# Nanobody replacements at an RNA helicase surface

This site on an RNA helicase from Bifidobacterium simiarum mixes aromatic and aliphatic side chains with acidic and polar loops. A binder has to cover the nonpolar groups without leaving their polar neighbours cut off from both water and hydrogen-bond partners.

Target sequence, possibly a single domain: MTDDIRIQLDYLQGPIWISDYETGEPLTGNTIVDTDLEVRRINKEISDLYTSYYEIDSHGQACWFNEEKEKSDKPRMLHLLQQLNKRLSVINDGSFIVDDRETPRVEAL

Starting nanobody (VHH): QVQLVESGGGLVQAGGSLRLSCAASGRTSRIAGMGWFRQAPGKEREFVAVVLWITGRTDYAHSVKGRFTISRDNAKNTVYLQMNSLKPEDTAVYYCAVHQALPGRTLKQYWGQGTQVTVSS

Predicted starting complex, target first:
Amino acid sequence: MTDDIRIQLDYLQGPIWISDYETGEPLTGNTIVDTDLEVRRINKEISDLYTSYYEIDSHGQACWFNEEKEKSDKPRMLHLLQQLNKRLSVINDGSFIVDDRETPRVEAL
Amino acid sequence: QVQLVESGGGLVQAGGSLRLSCAASGRTSRIAGMGWFRQAPGKEREFVAVVLWITGRTDYAHSVKGRFTISRDNAKNTVYLQMNSLKPEDTAVYYCAVHQALPGRTLKQYWGQGTQVTVSS
Repeated sequence: MTDDIRIQLDYLQGPIWISDYETGEPLTGNTIVDTDLEVRRINKEISDLYTSYYEIDSHGQACWFNEEKEKSDKPRMLHLLQQLNKRLSVINDGSFIVDDRETPRVEAL
Repeated sequence: QVQLVESGGGLVQAGGSLRLSCAASGRTSRIAGMGWFRQAPGKEREFVAVVLWITGRTDYAHSVKGRFTISRDNAKNTVYLQMNSLKPEDTAVYYCAVHQALPGRTLKQYWGQGTQVTVSS
């Protein structure tokens, strides 16, 4: 039995599904993933960066998703996702498989 | 969906104060921001103030900065607008708005019924 660990971003979700968005703690049920402090730190950093794309804007909307900021941030987000995947690979004892849906999405921006 | 109930409007003398409230109910998960717009007769609806729901960041229209303060109570899904030093040009129907995040990086807007604010000289 191996756990499937999904990486995907949405508002107050991810990148590791599911996480506590305030702390970055993964809540996957896999103890190795959920207790690793480096994973938690990177997970939180990615989540905070993604949340920052939901902005106040003068385009006549009170709140919106800033697509241009996300596009300009592409190299930074890809770097962070790479760091997350690398750490997950290092700690993987064979108990889980990573399903990274987010890196391909960001690459296509 | 999300229902918004506004209160606190009324008639006030120039230089006076009012406090508006707006409570969100229904499907209130994934609120990204709440704010206020206003519409004076014969004019287009204009932005007044907004607060981001998670971070608490705020922004204001230039015409109200220093006089109006937006705040939130996340536990009650409620946003407030404290309006001080009111001027006749602040007379308008004030609308509460909420932006709810949907999958796919889009947001859906919901509007309240509006509450009248009238500032007499």

All structures and binding outcomes here are computed predictions, not measurements. Each candidate is compared with the parent sequence, the best design up to that point. Numbering runs sequentially along each chain and follows no antibody scheme.

## A101→L

For A101→L, predicted binding to the target is far lower. The CDR3 alanine rests against target Y11, and with leucine no reliable complex emerges. There is probably little room beyond a methyl group.

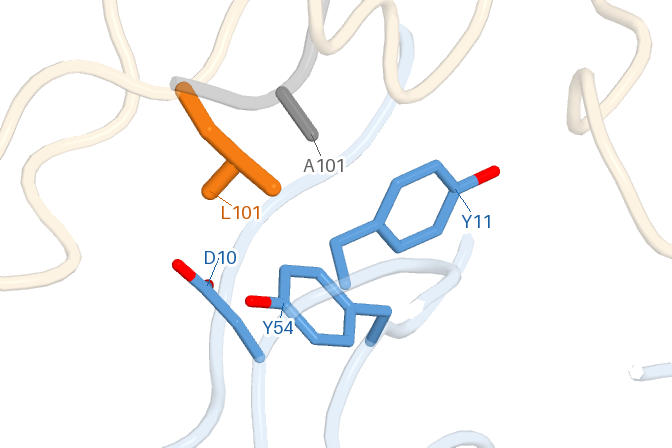
A101→L near target D10, Y11 and Y54, with the old side chain gray, the new one orange and target residues blue. In every panel, a dashed line is a polar contact in that particular model; a bond that most other predictions lack is treated as absent in the text.

## D59→I

The binder with D59→I is a weaker predicted hit than the parent sequence. Both residues touch target I56 from CDR2, so the extra hydrophobic surface finds no new partner. Contacts shift elsewhere: some appear, but binder R105 loses its hydrogen bond to the target L9 backbone.

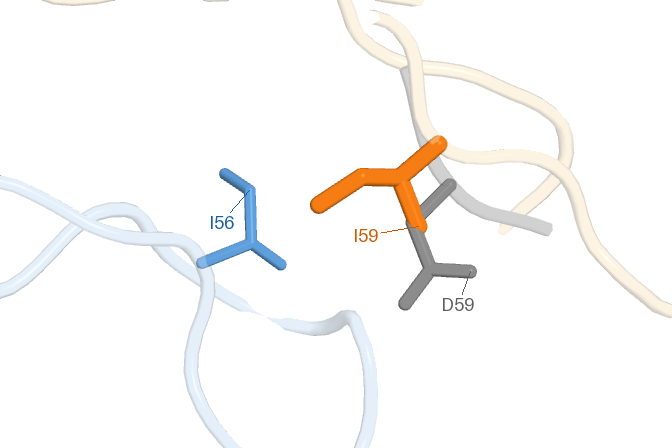
D59→I beside target I56.

## Q109→S

Q109→S in the binder is expected to lower affinity. Neither side chain at this CDR3 position holds a steady target contact, and binder F37 and H99 even gain interactions, so the contacts do not explain the decline.

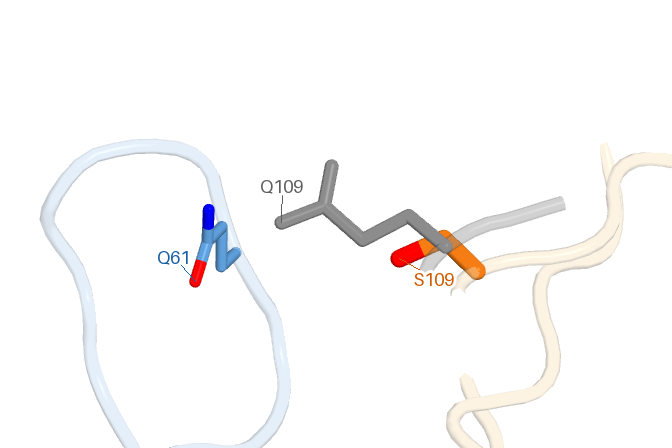
Q109→S near target Q61.

## A32→Y

When A32→Y is introduced, the modelled complex is far weaker. The CDR1 alanine lies against target Y11, while the tyrosine variant cannot be placed with confidence. An aromatic ring may be too large here.

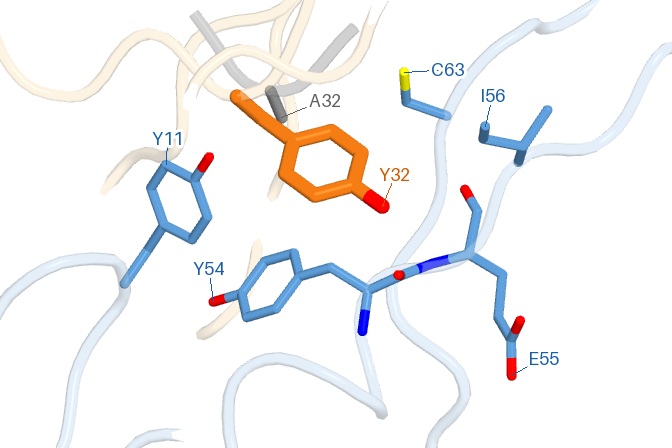
A32→Y among target Y11, Y54, E55, I56 and C63.

## A32→I/I54→V

For A32→I/I54→V, computed binding is lower. Binder I32 reaches beyond target Y11 to Y54 and C63, and V54 in CDR2 keeps target L12 and Y21. However, binder R30 stops packing against target Y11, and binder L52 leaves target C63. Isoleucine may crowd its neighbours, though this pair cannot assign the loss to either replacement.

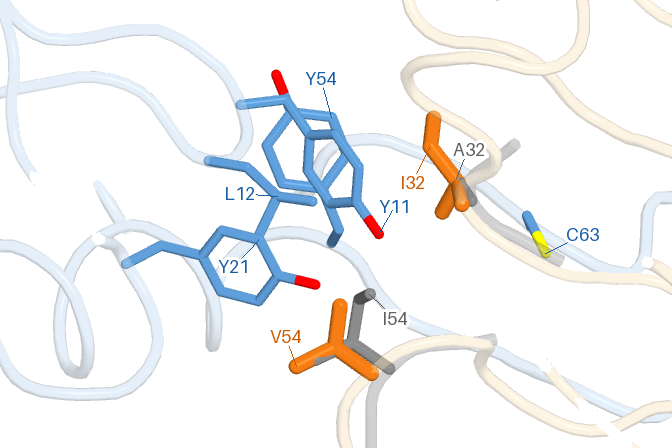
A32→I/I54→V with target Y11, L12, Y21, Y54 and C63.

## A101→W

The binder with A101→W is predicted to be a much weaker hit than the parent sequence. Like leucine, tryptophan yields no dependable binding mode, reinforcing the inference that the space alanine occupies beside target Y11 is tight.

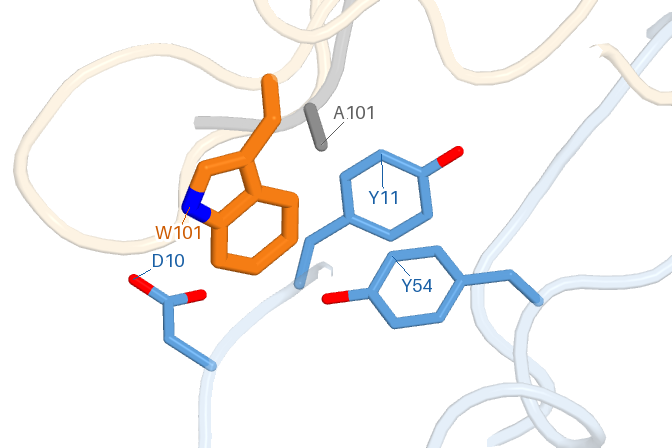
A101→W overlaid on the parent pose, with target D10, Y11 and Y54.

## R105→P/L107→Y

R105→P/L107→Y in CDR3 is expected to lower affinity sharply. Binder R105 hydrogen-bonds to target Y50 and the L9 backbone, while binder L107 nestles among target Y54, C63, W64 and F65. The variant has no convincing placement. Proline removes the hydrogen-bond donors and tyrosine adds bulk, so either could be responsible.

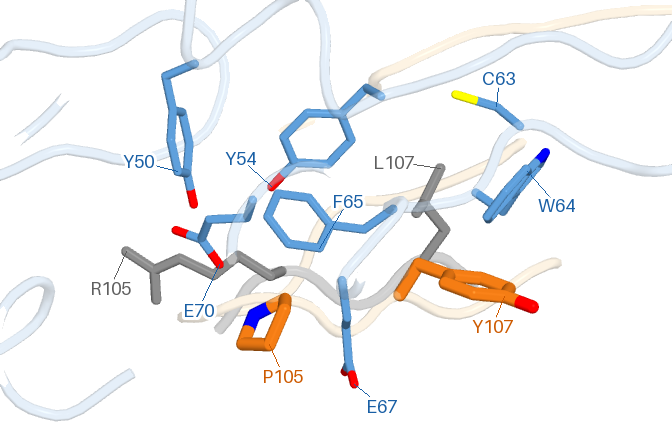
R105→P/L107→Y with target residues including Y50, Y54, W64 and F65.

## R30→Y/R57→L

When R30→Y/R57→L is introduced, the predicted complex is tighter, and this candidate becomes the parent sequence. In CDR1, R30 forms a salt bridge with target D10 and a hydrogen bond to the Y11 backbone. Y30 gives up both and lies along target Y11, L12 and Q13. Position 57 in CDR2 only grazes target I56 before and after. Broader ring packing plausibly outweighs the lost polar bonds, but neither replacement is tested alone.

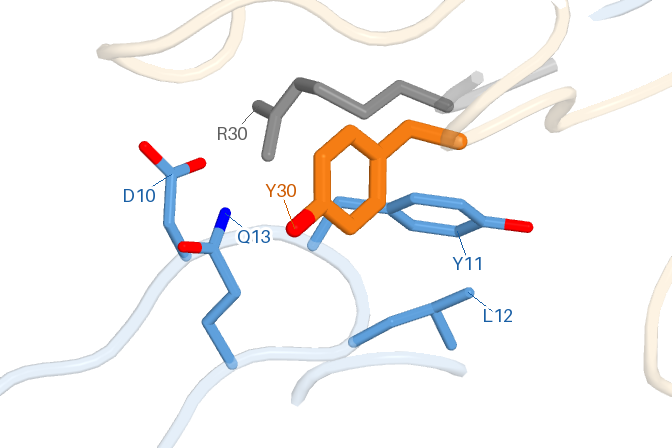
R30→Y with target D10, Y11, L12 and Q13.

## R105→L/Q109→A

For R105→L/Q109→A, predicted binding is far lower, with no trustworthy complex. Binder R105 lies against target Y50 and F65, and leucine cannot reproduce its hydrogen bond to Y50. Binder Q109 has no steady contact, yet serine there is also unfavorable, so both replacements may contribute.

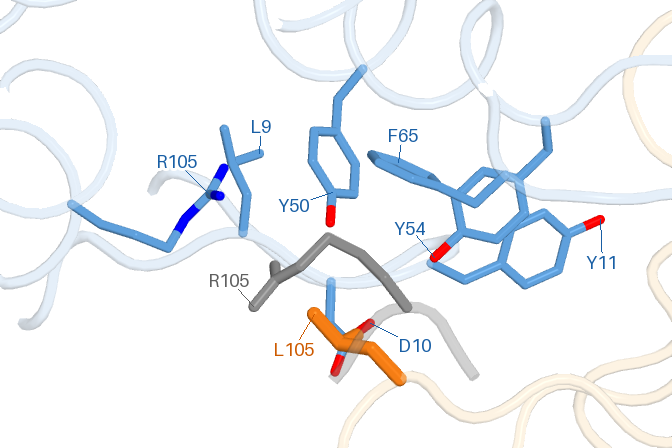
Binder R105→L overlaid on the parent pose, with target residues including Y50, F65 and the target's own R105.

## I31→S/G33→I

The binder with I31→S/G33→I is a far weaker computed hit than the parent sequence. In CDR1, I31 hydrogen-bonds to target Y11 through its backbone, and G33 just brushes target C63. The variant finds no reliable orientation. Serine could in principle keep a backbone bond, so new bulk at position 33 is a possible, untested cause.

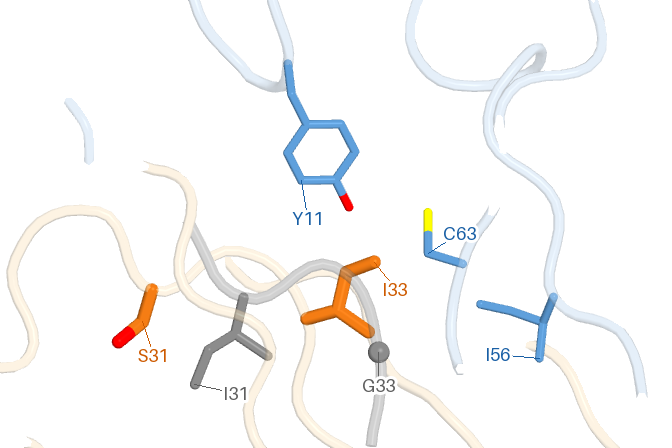
I31→S/G33→I with target Y11, I56 and C63.

## Y30→L/A32→K

Y30→L/A32→K is expected to lower affinity greatly. The pair removes the ring covering target Y11, L12 and Q13 and puts a long, charged side chain where alanine meets Y11. Either change could explain why no credible complex forms.

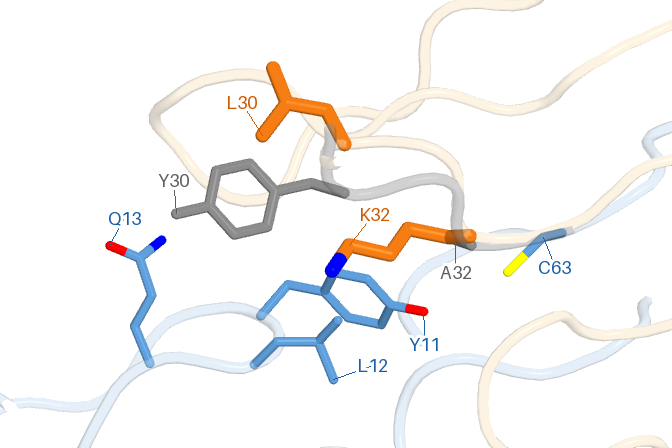
Y30→L/A32→K overlaid on the parent pose, with target Y11, L12, Q13 and C63.

## A32→V

When A32→V is introduced, the modelled complex is tighter, and the replacement is carried forward. Valine keeps target Y11 and adds Y54 and C63, although binder L52 loses C63. It appears to fill a small nonpolar hollow. Isoleucine reaches the same residues in a less favorable candidate, so its extra carbon may already be too much.

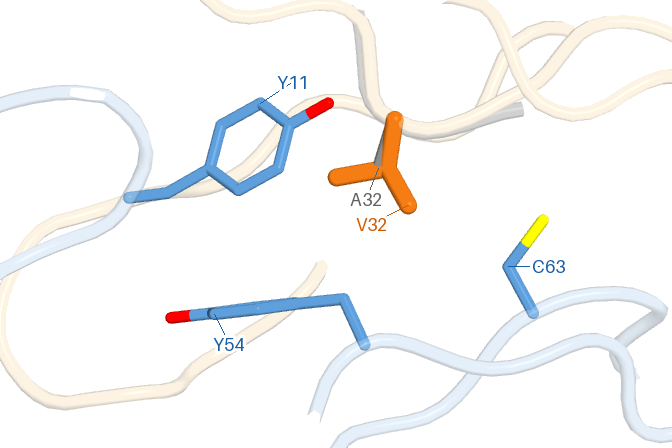
A32→V with target Y11, Y54 and C63.

## Q109→E

For Q109→E, predicted binding is about steady, and the parent sequence keeps glutamine. Q109 now lightly touches target Q61, while glutamate makes no lasting contact. Given the decline with serine, length may matter more than charge here.

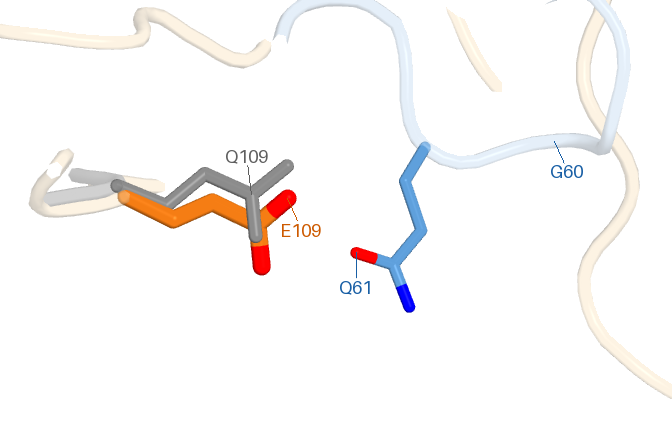
Q109→E near target G60 and Q61.

## I54→V

The binder with I54→V is a comparable predicted hit to the parent sequence, which retains isoleucine. Valine holds target L12 but releases Y21, apparently at little cost. This points toward I32 as the liability in A32→I/I54→V, although the backgrounds differ.

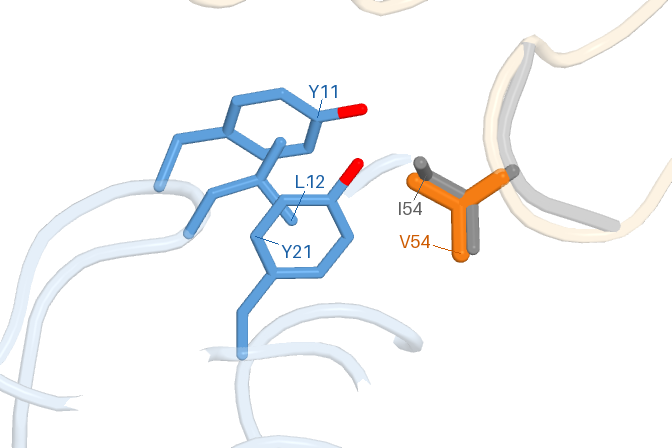
I54→V with target Y11, L12 and Y21.

## L102→I/P103→I

L102→I/P103→I is expected to lower affinity substantially. Both original CDR3 residues merely skim target D10, and neither isoleucine holds a contact. So small a change in contacts does not account for the result, and the pair may instead help shape the loop.

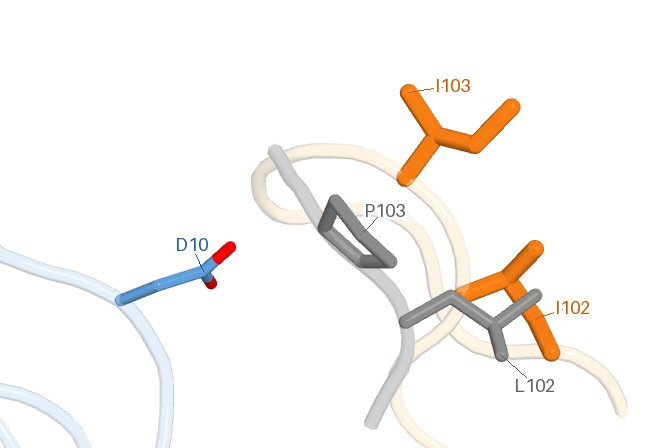
L102→I/P103→I near target D10.

## L57→N

When L57→N is introduced, the computed complex is essentially no different in strength, and leucine stays. Both residues sit at the fringe of target I56, and binder F37 and V50 lose target A62 without evident penalty. This tolerance suggests that Y30 supplies the gain in R30→Y/R57→L.

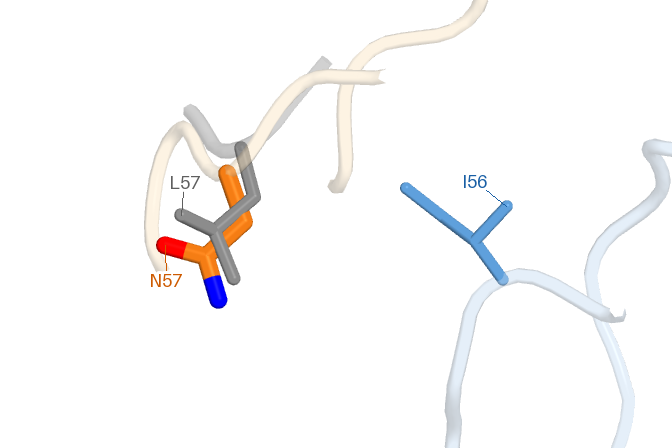
L57→N beside target I56.

## H99→S

For H99→S, predicted binding is higher, and serine enters the parent sequence. The CDR3 histidine hydrogen-bonds to the target Q61 backbone and touches A62 and C63. Serine stays against C63 and bonds to that residue's backbone instead. Binder framework F37 moves from target A62 to H59 and Q61, and binder D59 gains a hydrogen bond to target S58. The smaller side chain may let this target loop settle closer.

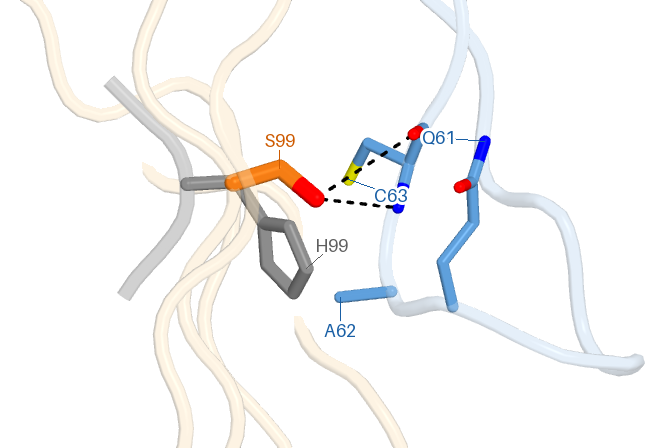
H99→S with target Q61, A62 and C63.

## D59→R

The binder with D59→R is a far weaker predicted hit than the parent sequence. Arginine still touches target I56 but loses the bond to S58. Binder F47 gains target D57, while binder Y30 loses target Y11, L12 and Q13, suggesting that the whole nanobody shifts.

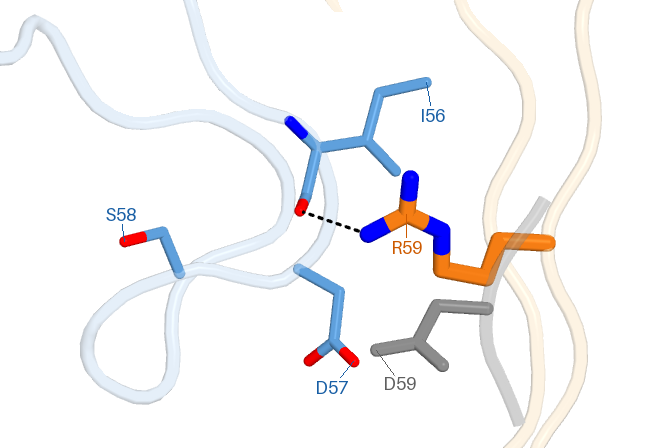
D59→R with target I56, D57 and S58.

## R30→Y/A32→V/R57→L/H99→S

The best design carries these four replacements. It is predicted to bind far better than the start, with a confidently modelled interface.

Final sequence: QVQLVESGGGLVQAGGSLRLSCAASGRTSYIVGMGWFRQAPGKEREFVAVVLWITGLTDYAHSVKGRFTISRDNAKNTVYLQMNSLKPEDTAVYYCAVSQALPGRTLKQYWGQGTQVTVSS

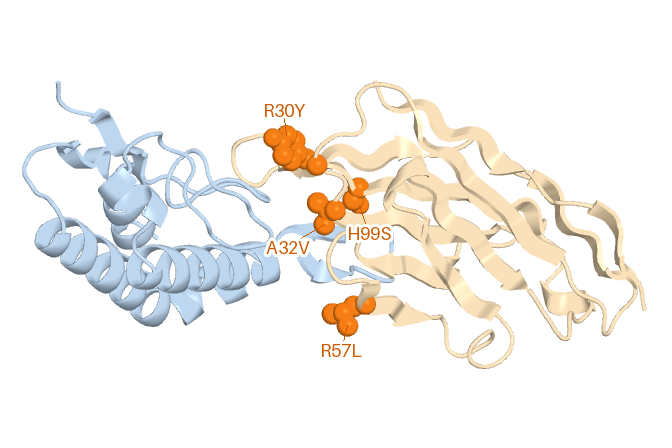
The final complex, with the target pale blue, the binder pale orange and side chains that differ from the start as orange spheres.

## What the target wants from a binder

The predictions favor close, carefully sized packing around target Y11: an aromatic ring at binder position 30, a backbone hydrogen bond from 31, valine at 32 and alanine at 101. Binder L107 covers target Y54, C63, W64 and F65, and binder R105 hydrogen-bonds to target Y50 despite the like charge of target R105 nearby. Both seem worth keeping, although each is replaced only as part of a pair.

Along target S58 to C63, the predictions favor short polar side chains, namely binder D59 and S99, with binder V50 and L52 covering target I56. Binder Q109 ends up bonded to the target C63 backbone. Glutamate there, valine at binder position 54 and asparagine at 57 are tolerated in the background where they are tried.

The predictions disfavor bulk at binder position 101, anything tried larger than valine at 32, isoleucine or arginine at 59, and serine at 109. They also argue for caution at binder G33, L102 and P103, where paired replacements fare poorly even though these residues hardly contact the target.